User: How does this starting nanobody sit on its target, a (3R)-hydroxymyristoyl-[acyl-carrier-protein] dehydratase from Bacteroidota?

Target: MLEDFYTLNEIQSLGEGKYTCYISLNPLHPIFKGHFPNNPITPGVCMLQIIKDITEGITHKELFLSKTANVKFMALINPNTSSELTLQLELTEQPDAIVVKNITSFGDTVALKLTNTYKLC

Starting design: QVQLQESGGGLVQAGGSLRLSCAASAALDSSYSVGWYRQAPGKERAAAAAAIIGNATVAADSVKGRFTISRDNAKNTVYLQMNSLKPEDTAVYYCAAIRLGIPPRSYWGQGTQVTVSS

The predicted pose of the binder on its target:
């Protein structure tokens, strides 16, 4: 389990660079206690790290985040109440980059949309 | 530093099976994604065949249902079970591991040839 703040449980490949990923947040991890001790939220950098980890794992390339675009925060992710997340990823590989569209949800609620551009290290 | 050593390649007839092994010089904990990549004849780059990422596995569409990746943590070894082999599976198969983090680091084996005859 990477850094113990989340577990990647399953990846379903849908073809054409599309994946559905199921993760569980560890609500007891100290990283979640920063803003509101009794009502924690998941920091955006945690979500960026999860997306990067999965992208590197699937593509097996050393990547750095060059750009995050089209960011839309539509709901807070409270790891105590919304620990089971679904990430819908669409990876588009280019000669010098990988573009990743992400939609993160819990239950029927879309929480986060963004597009990351990764460059090869 | 992690060193990776593949074994188990060879010549096999279409429809046959092979099991590839990848021995790692150190434990590959959950901070690593580990997998098998293959470079077909005439291709400039290796493409992913199957990988383990955390508790999940993923396989390329062309091998789903035929290839199974697994690991034995006690032996620091990753396996690729290849069944129902087709001539299009002919390639050099590389074991590779990437330590996820900042910065990420990747390690590659030297490759093992798999040849599937018709």
């Amino acid at each position: 389990m990477l850094e113990d703040f989340y577990t990647l449980n399953e990846i379903q490949s849908l073809g054409e660079g599309k994946y559905t990923c199921y993760i569980s947040l560890n609500p007891l991890h100290p990283i979640f206690k920063g803003h509101f001790p009794n009502n924690p939220i998941t920091p955006g950098v945690c979500m960026l790290q999860i997306i990067k980890d999965i992208t590197e794992g699937i593509t097996h390339k050393e990547l750095f985040l060059s750009k995050t675009a089209n960011v839309k925060f539509m709901a807070l992710i409270n790891p105590n109440t919304s620990s089971e997340l679904t990430l819908q990823l669409e990876l588009t590989e280019q000669p010098d980059a990988i573009v990743v569209k992400n939609i993160t949800s819990f239950g029927d609620t879309v929480a986060l949309k963004l597009t990351n551009t990764y460059k090869l290290c | 530093q992690v060193q990776l050593q593949e074994s188990g390649g060879g010549l096999v007839q279409a429809g046959g099976s092979l099991r590839l092994s990848c021995a790692a010089s150190a434990a590959l904990d959950s901070s690593y994604s580990v997998g098998w990549y293959r470079q077909a004849p005439g291709k400039e780059r290796a493409a992913a065949a199957a990988a383990i990422i955390g508790n999940a596995t993923v396989a390329a569409d062309s091998v789903k249902g035929r290839f199974t990746i697994s690991r034995d943590n006690a032996k620091n070894t990753v396996y690729l079970q290849m069944n129902s082999l087709k001539p299009e599976d002919t390639a050099v198969y590389y074991c590779a591991a990437i330590r996820l983090g900042i910065p990420p680091r990747s390690y590659w084996g030297q490759g093992t040839q798999v040849t599937v005859s018709s």

Expert: All structures and binding effects here are model predictions, and experiments might show otherwise. Numbering is sequential along each chain, with no antibody scheme.

In CDR2, I53, A56 and V58 cover a patch around target L8 and I11, while N55 makes a backbone-to-backbone hydrogen bond with L8. In CDR3, I98, L100, P104 and S106 lie along the target's acidic D53, E56 and E62. Binder Y37, A96, I98 and W108 surround target H60, and S30 in CDR1 meets target M1.

User: What happens with A56->K and A59->Y?

Expert: Predicted binding is reduced. Binder A56 originally rests against target L8, E10 and I11, while A59 only grazes target S13. Lysine may be too long for alanine's place, but the variant cannot be placed reliably, and either mutation could be responsible.

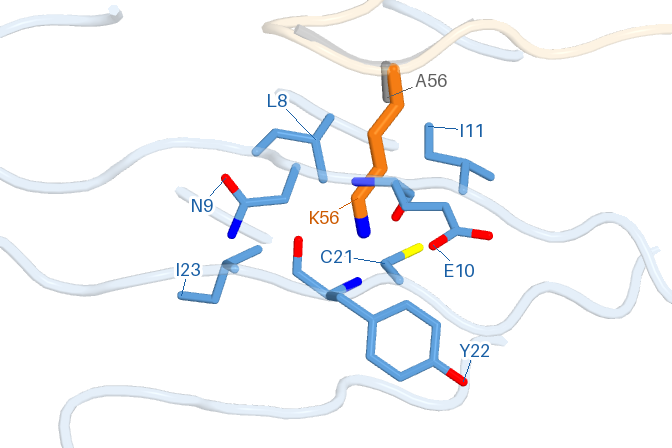
A56->K is laid onto the earlier pose near target L8, E10 and I11, with the old side chain gray, the new one orange and target residues blue. Throughout, dashed lines are the polar contacts of just the one model drawn; some don't hold up in repeat predictions, and the text doesn't count them.

User: What about N55->S with A56->Y?

Expert: Predicted affinity is lower than for the starting design. Both CDR2 positions originally meet target L8, and their new contacts are uncertain. Tyrosine could crowd that strand, or serine could alter the loop shape supporting the backbone hydrogen bond.

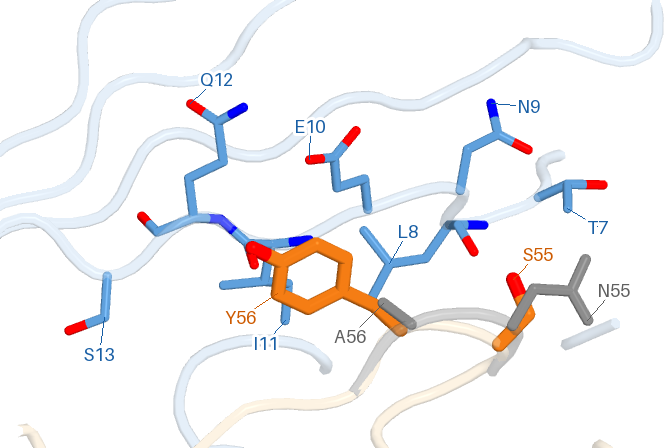
N55->S and A56->Y are overlaid on the earlier pose beside target T7 through S13.

User: And S30->I with G54->M?

Expert: This pair reduces predicted binding. Isoleucine lacks the hydroxyl of binder S30, a residue that hydrogen-bonds to the backbone of target M1. Methionine adds bulk where binder G54 skims target L8. No dependable pose emerges to show which matters.

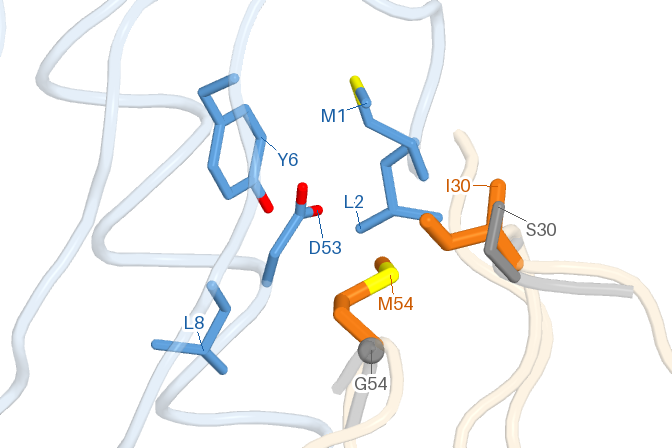
S30->I and G54->M appear on the earlier pose with target M1, L2 and L8.

User: How do A96->G and L100->G fare?

Expert: They lower predicted affinity. In CDR3, A96 touches target H60, and L100 lies against target L2, D53 and E56. Glycines remove those side chains and may loosen the loop, though the resulting arrangement is uncertain.

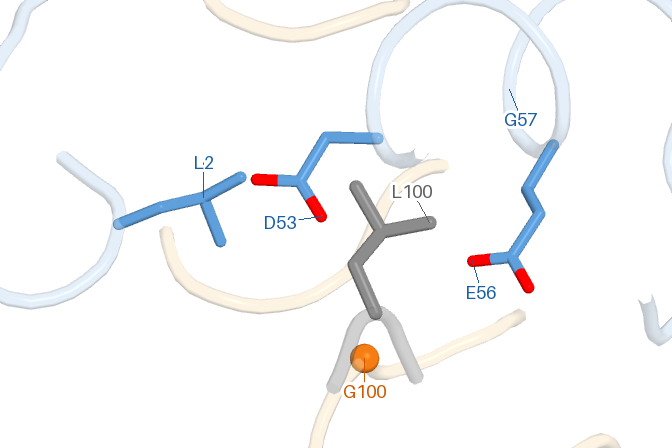
L100->G is superimposed on the earlier pose near target L2, D53 and E56.

User: What does G101->D do alone?

Expert: Predicted binding is reduced. Binder G101 lightly brushes target Q49, K52, D53 and E56. The variant has no trustworthy pose, but aspartate may be repelled by the acidic helix, or the loop may need glycine's flexibility.

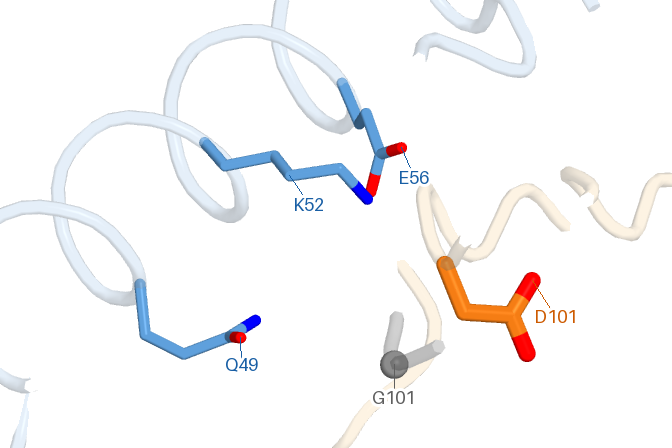
G101->D is laid onto the earlier pose beside target Q49, K52 and E56.

User: How does N55->G with V58->Y compare with the start?

Expert: Its predicted binding is reduced. Binder V58 fits against target I11 and Y19, where tyrosine may be too large. Glycine at binder position 55 may loosen the backbone pairing with target L8. Without a reliable pose, both remain possibilities.

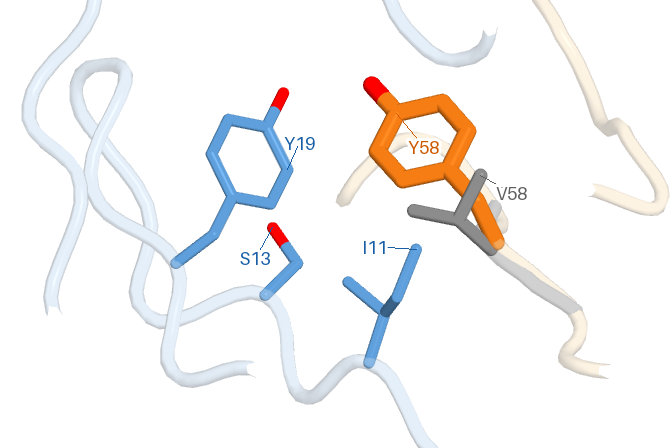
V58->Y is overlaid on the earlier pose near target I11, S13 and Y19.

User: What about I98->V?

Expert: Predicted affinity is lower, so the starting design remains the current lead. Binder I98 spans target E56, H60 and E62. Valine is one carbon smaller and may fill that space less well, although its own contacts are unresolved.

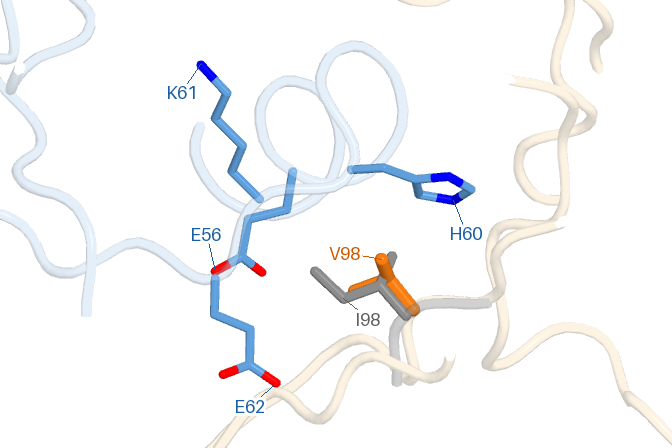
I98->V is shown with target E56, H60, K61 and E62.

User: What follows from Y32->R?

Expert: Predicted binding is reduced. Binder Y32, in CDR1, has no persistent target contact, and the variant's placement is uncertain, so the contacts do not explain the loss.

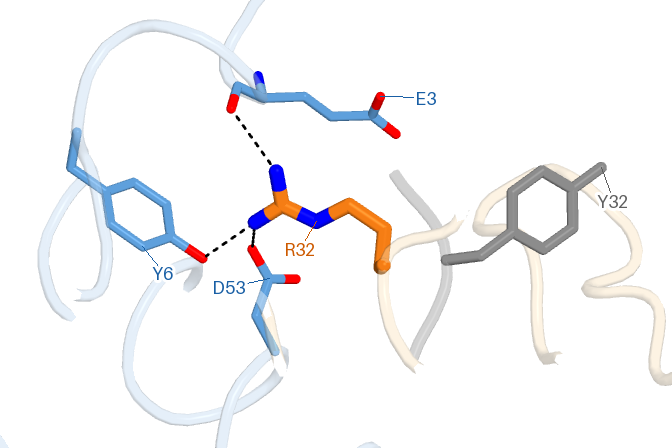
Y32->R is shown with target E3, Y6 and D53.

User: And S30->A with R105->Y?

Expert: Predicted affinity comes out lower. Alanine removes the hydroxyl beside target M1, while tyrosine removes a positive CDR3 charge at the edge of target E62. The new contacts are unclear, and neither mutation can be singled out.

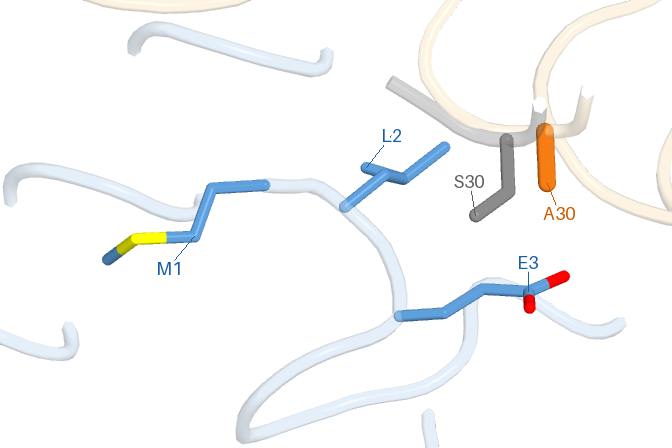
S30->A appears with target M1, L2 and E3.

User: What about S30->G with L100->R?

Expert: Predicted binding is improved, and this variant becomes the current lead. Binder G30 gives up the contact with target M1. Binder R100 loses leucine's contacts with target L2 and E56 but stays against D53 and forms a salt bridge with it. Matching that negative charge plausibly helps, though the two mutations are not separated.

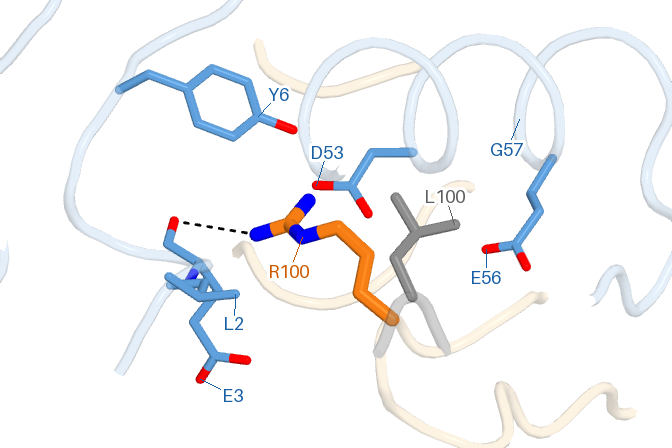
L100->R is shown with target L2, D53 and E56.

User: What does N55->S do on its own?

Expert: Predicted affinity is far lower than for the current lead, and the pose becomes unreliable. Binder N55 bonds to target L8 through its backbone, which serine could also do in principle. The large loss suggests that asparagine helps hold CDR2 in a suitable shape.

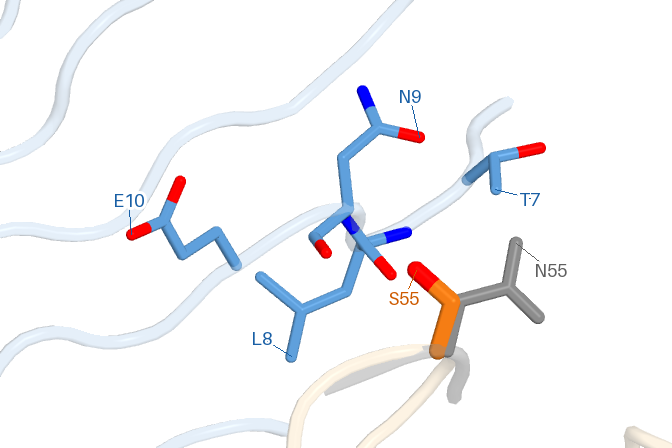
N55->S is laid onto the earlier pose beside target T7, L8, N9 and E10.

User: And G30->N?

Expert: Predicted binding is essentially unchanged, so the current lead keeps G30. Neither residue makes lasting contact with the target, which fits the tolerance for this swap.

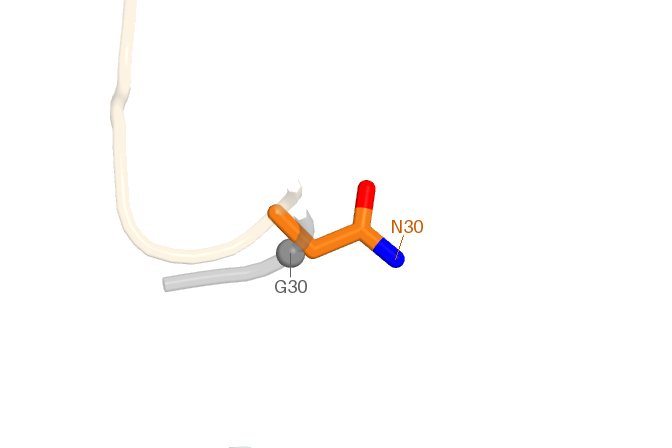
G30->N is shown with no target residue close enough to draw.

User: How does R100->K compare?

Expert: Predicted affinity is higher, and K100 is carried forward. Lysine still lies against target D53, but its salt bridge goes to target D4. Elsewhere, a close approach between two positive residues, binder R45 and target K61, disappears. Either the new pairing or the relieved repulsion could contribute.

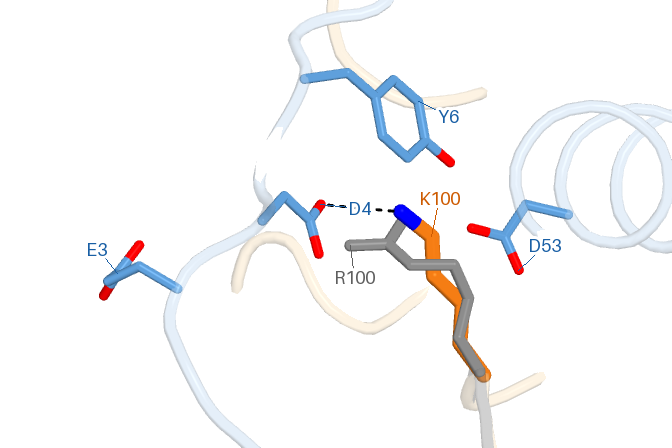
R100->K appears with target E3, D4, Y6 and D53.

User: What about G101->T with R105->K?

Expert: Together they reduce predicted binding. In the current lead, the backbone of binder G101 hydrogen-bonds to target K52, whereas threonine merely brushes it. Binder position 105 grazes target E62 either way, so the lost bond is the likelier cause.

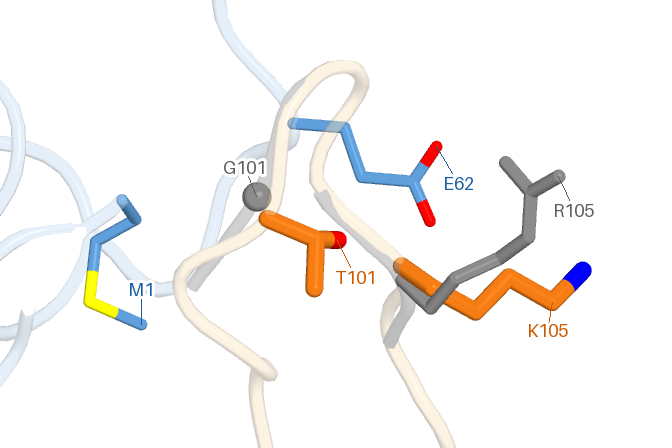
G101->T and R105->K are shown with target M1 and E62.

User: What happens with I98->L and K100->H?

Expert: Predicted binding is greatly improved, and both mutations enter the current lead. Binder L98 keeps target E56 and H60 as neighbors and exchanges E62 for K61. Binder H100 gives up the salt bridge to target D4, stays against D53, and gains packing and a hydrogen bond with E56. Binder S106 also now reaches target H60, although V58 loses target Y19. A closer CDR3 fit may outweigh the losses, but neither mutation earns the credit alone.

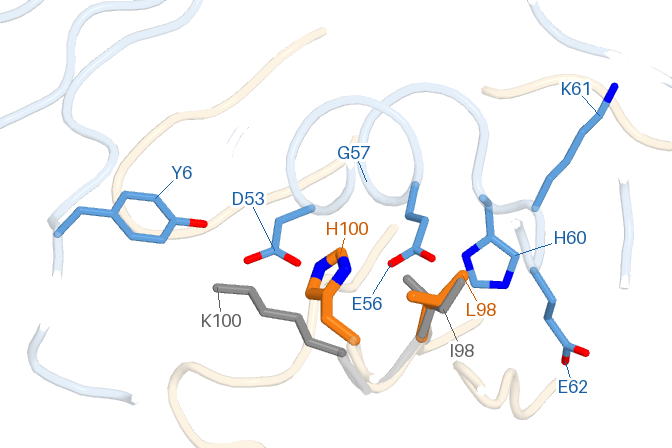
I98->L and K100->H appear with target D53, E56, H60 and K61.

User: And G54->S with G101->D?

Expert: Predicted affinity is much lower. Binder S54 gains packing and a hydrogen bond to the backbone of target L8. However, binder D101 loses the backbone bond to target K52 and touches M1 instead, while S106 loses target H60. Since G101->D is also unfavorable alone, it is the stronger suspect.

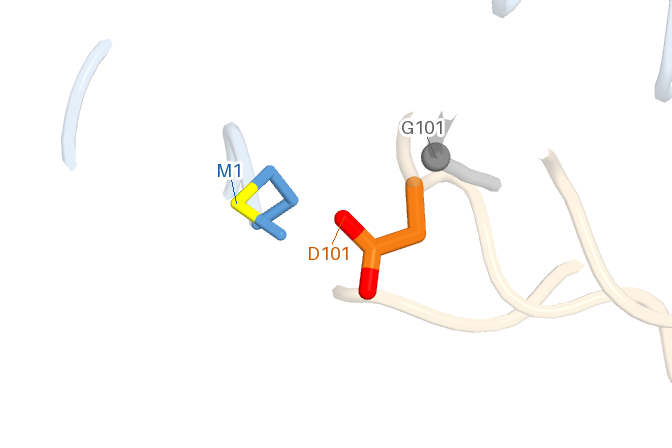
G101->D is shown with target M1.

User: What does S106->H do?

Expert: It sharply reduces predicted binding. Binder S106 nestles against target H60 and E62, hydrogen-bonding to E62 through both backbone and side chain. A histidine ring probably cannot reproduce that compact arrangement, though the variant's pose is uncertain.

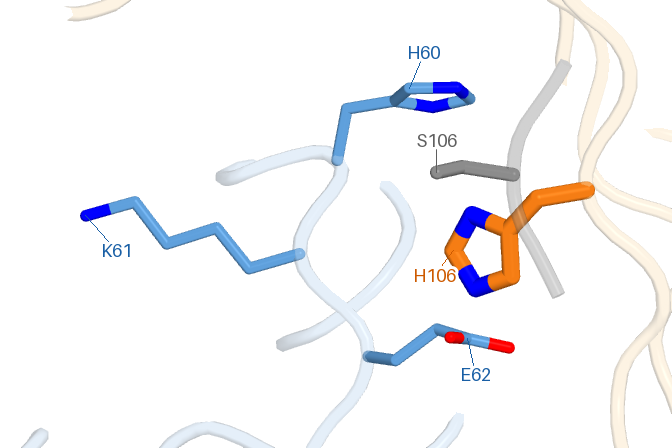
S106->H appears with target H60, K61 and E62.

User: What about A56->V?

Expert: Predicted affinity is lower. Valine keeps alanine's contacts with target L8, E10 and I11 and adds N9, while binder P103 gains target F64. Yet binder N55 loses its backbone bond to L8, P104 loses target C121, and S106 loses target H60. The extra bulk seems to shift the binder away from more useful interactions.

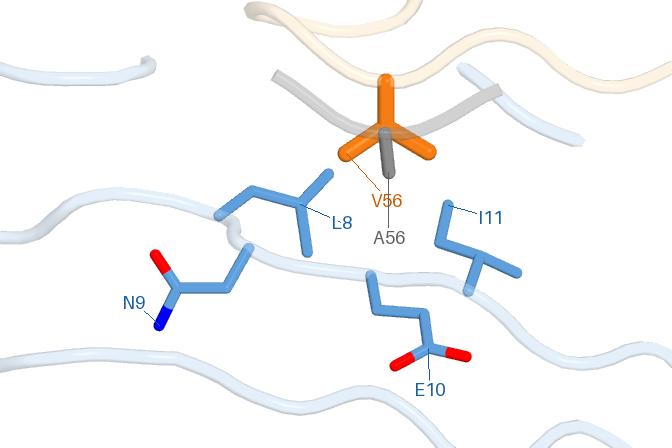
A56->V is shown with target L8, N9, E10 and I11.

User: Which design is best overall?

Expert: It is the one carrying S30->G, I98->L and L100->H. Its predicted affinity is far higher than the starting design's, and its interface is modelled with confidence.

Final design: QVQLQESGGGLVQAGGSLRLSCAASAALDGSYSVGWYRQAPGKERAAAAAAIIGNATVAADSVKGRFTISRDNAKNTVYLQMNSLKPEDTAVYYCAALRHGIPPRSYWGQGTQVTVSS

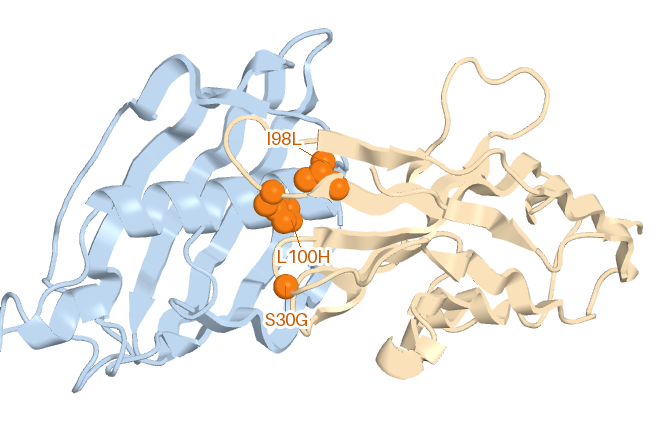
The final complex shows the target in pale blue and the binder in pale orange, with side chains that differ from the start as orange spheres.

User: What does this target want from a binder?

Expert: The predictions favor a CDR3 fitted closely to target D53, E56, H60 and E62. Leucine at 98 with histidine at 100 is the best combination tried, pairing nonpolar packing with a hydrogen bond to E56. Glycine at 101 allows a backbone bond to target K52, P104 supplies packing, and a small serine at 106 bonds to E62. Binder Y37, A96 and W108 complete the enclosure of target H60.

In CDR2, they favor keeping N55 for its backbone pairing with target L8, a small alanine at 56, and nonpolar I53 and V58 against target I11. Framework K64 adds a hydrogen bond to target S13, while binder position 30 needs no target contact.

The changes to avoid, by these predictions, are serine at 55, extra bulk at 56, valine at 98, aspartate at 101, histidine at 106 and arginine at 32.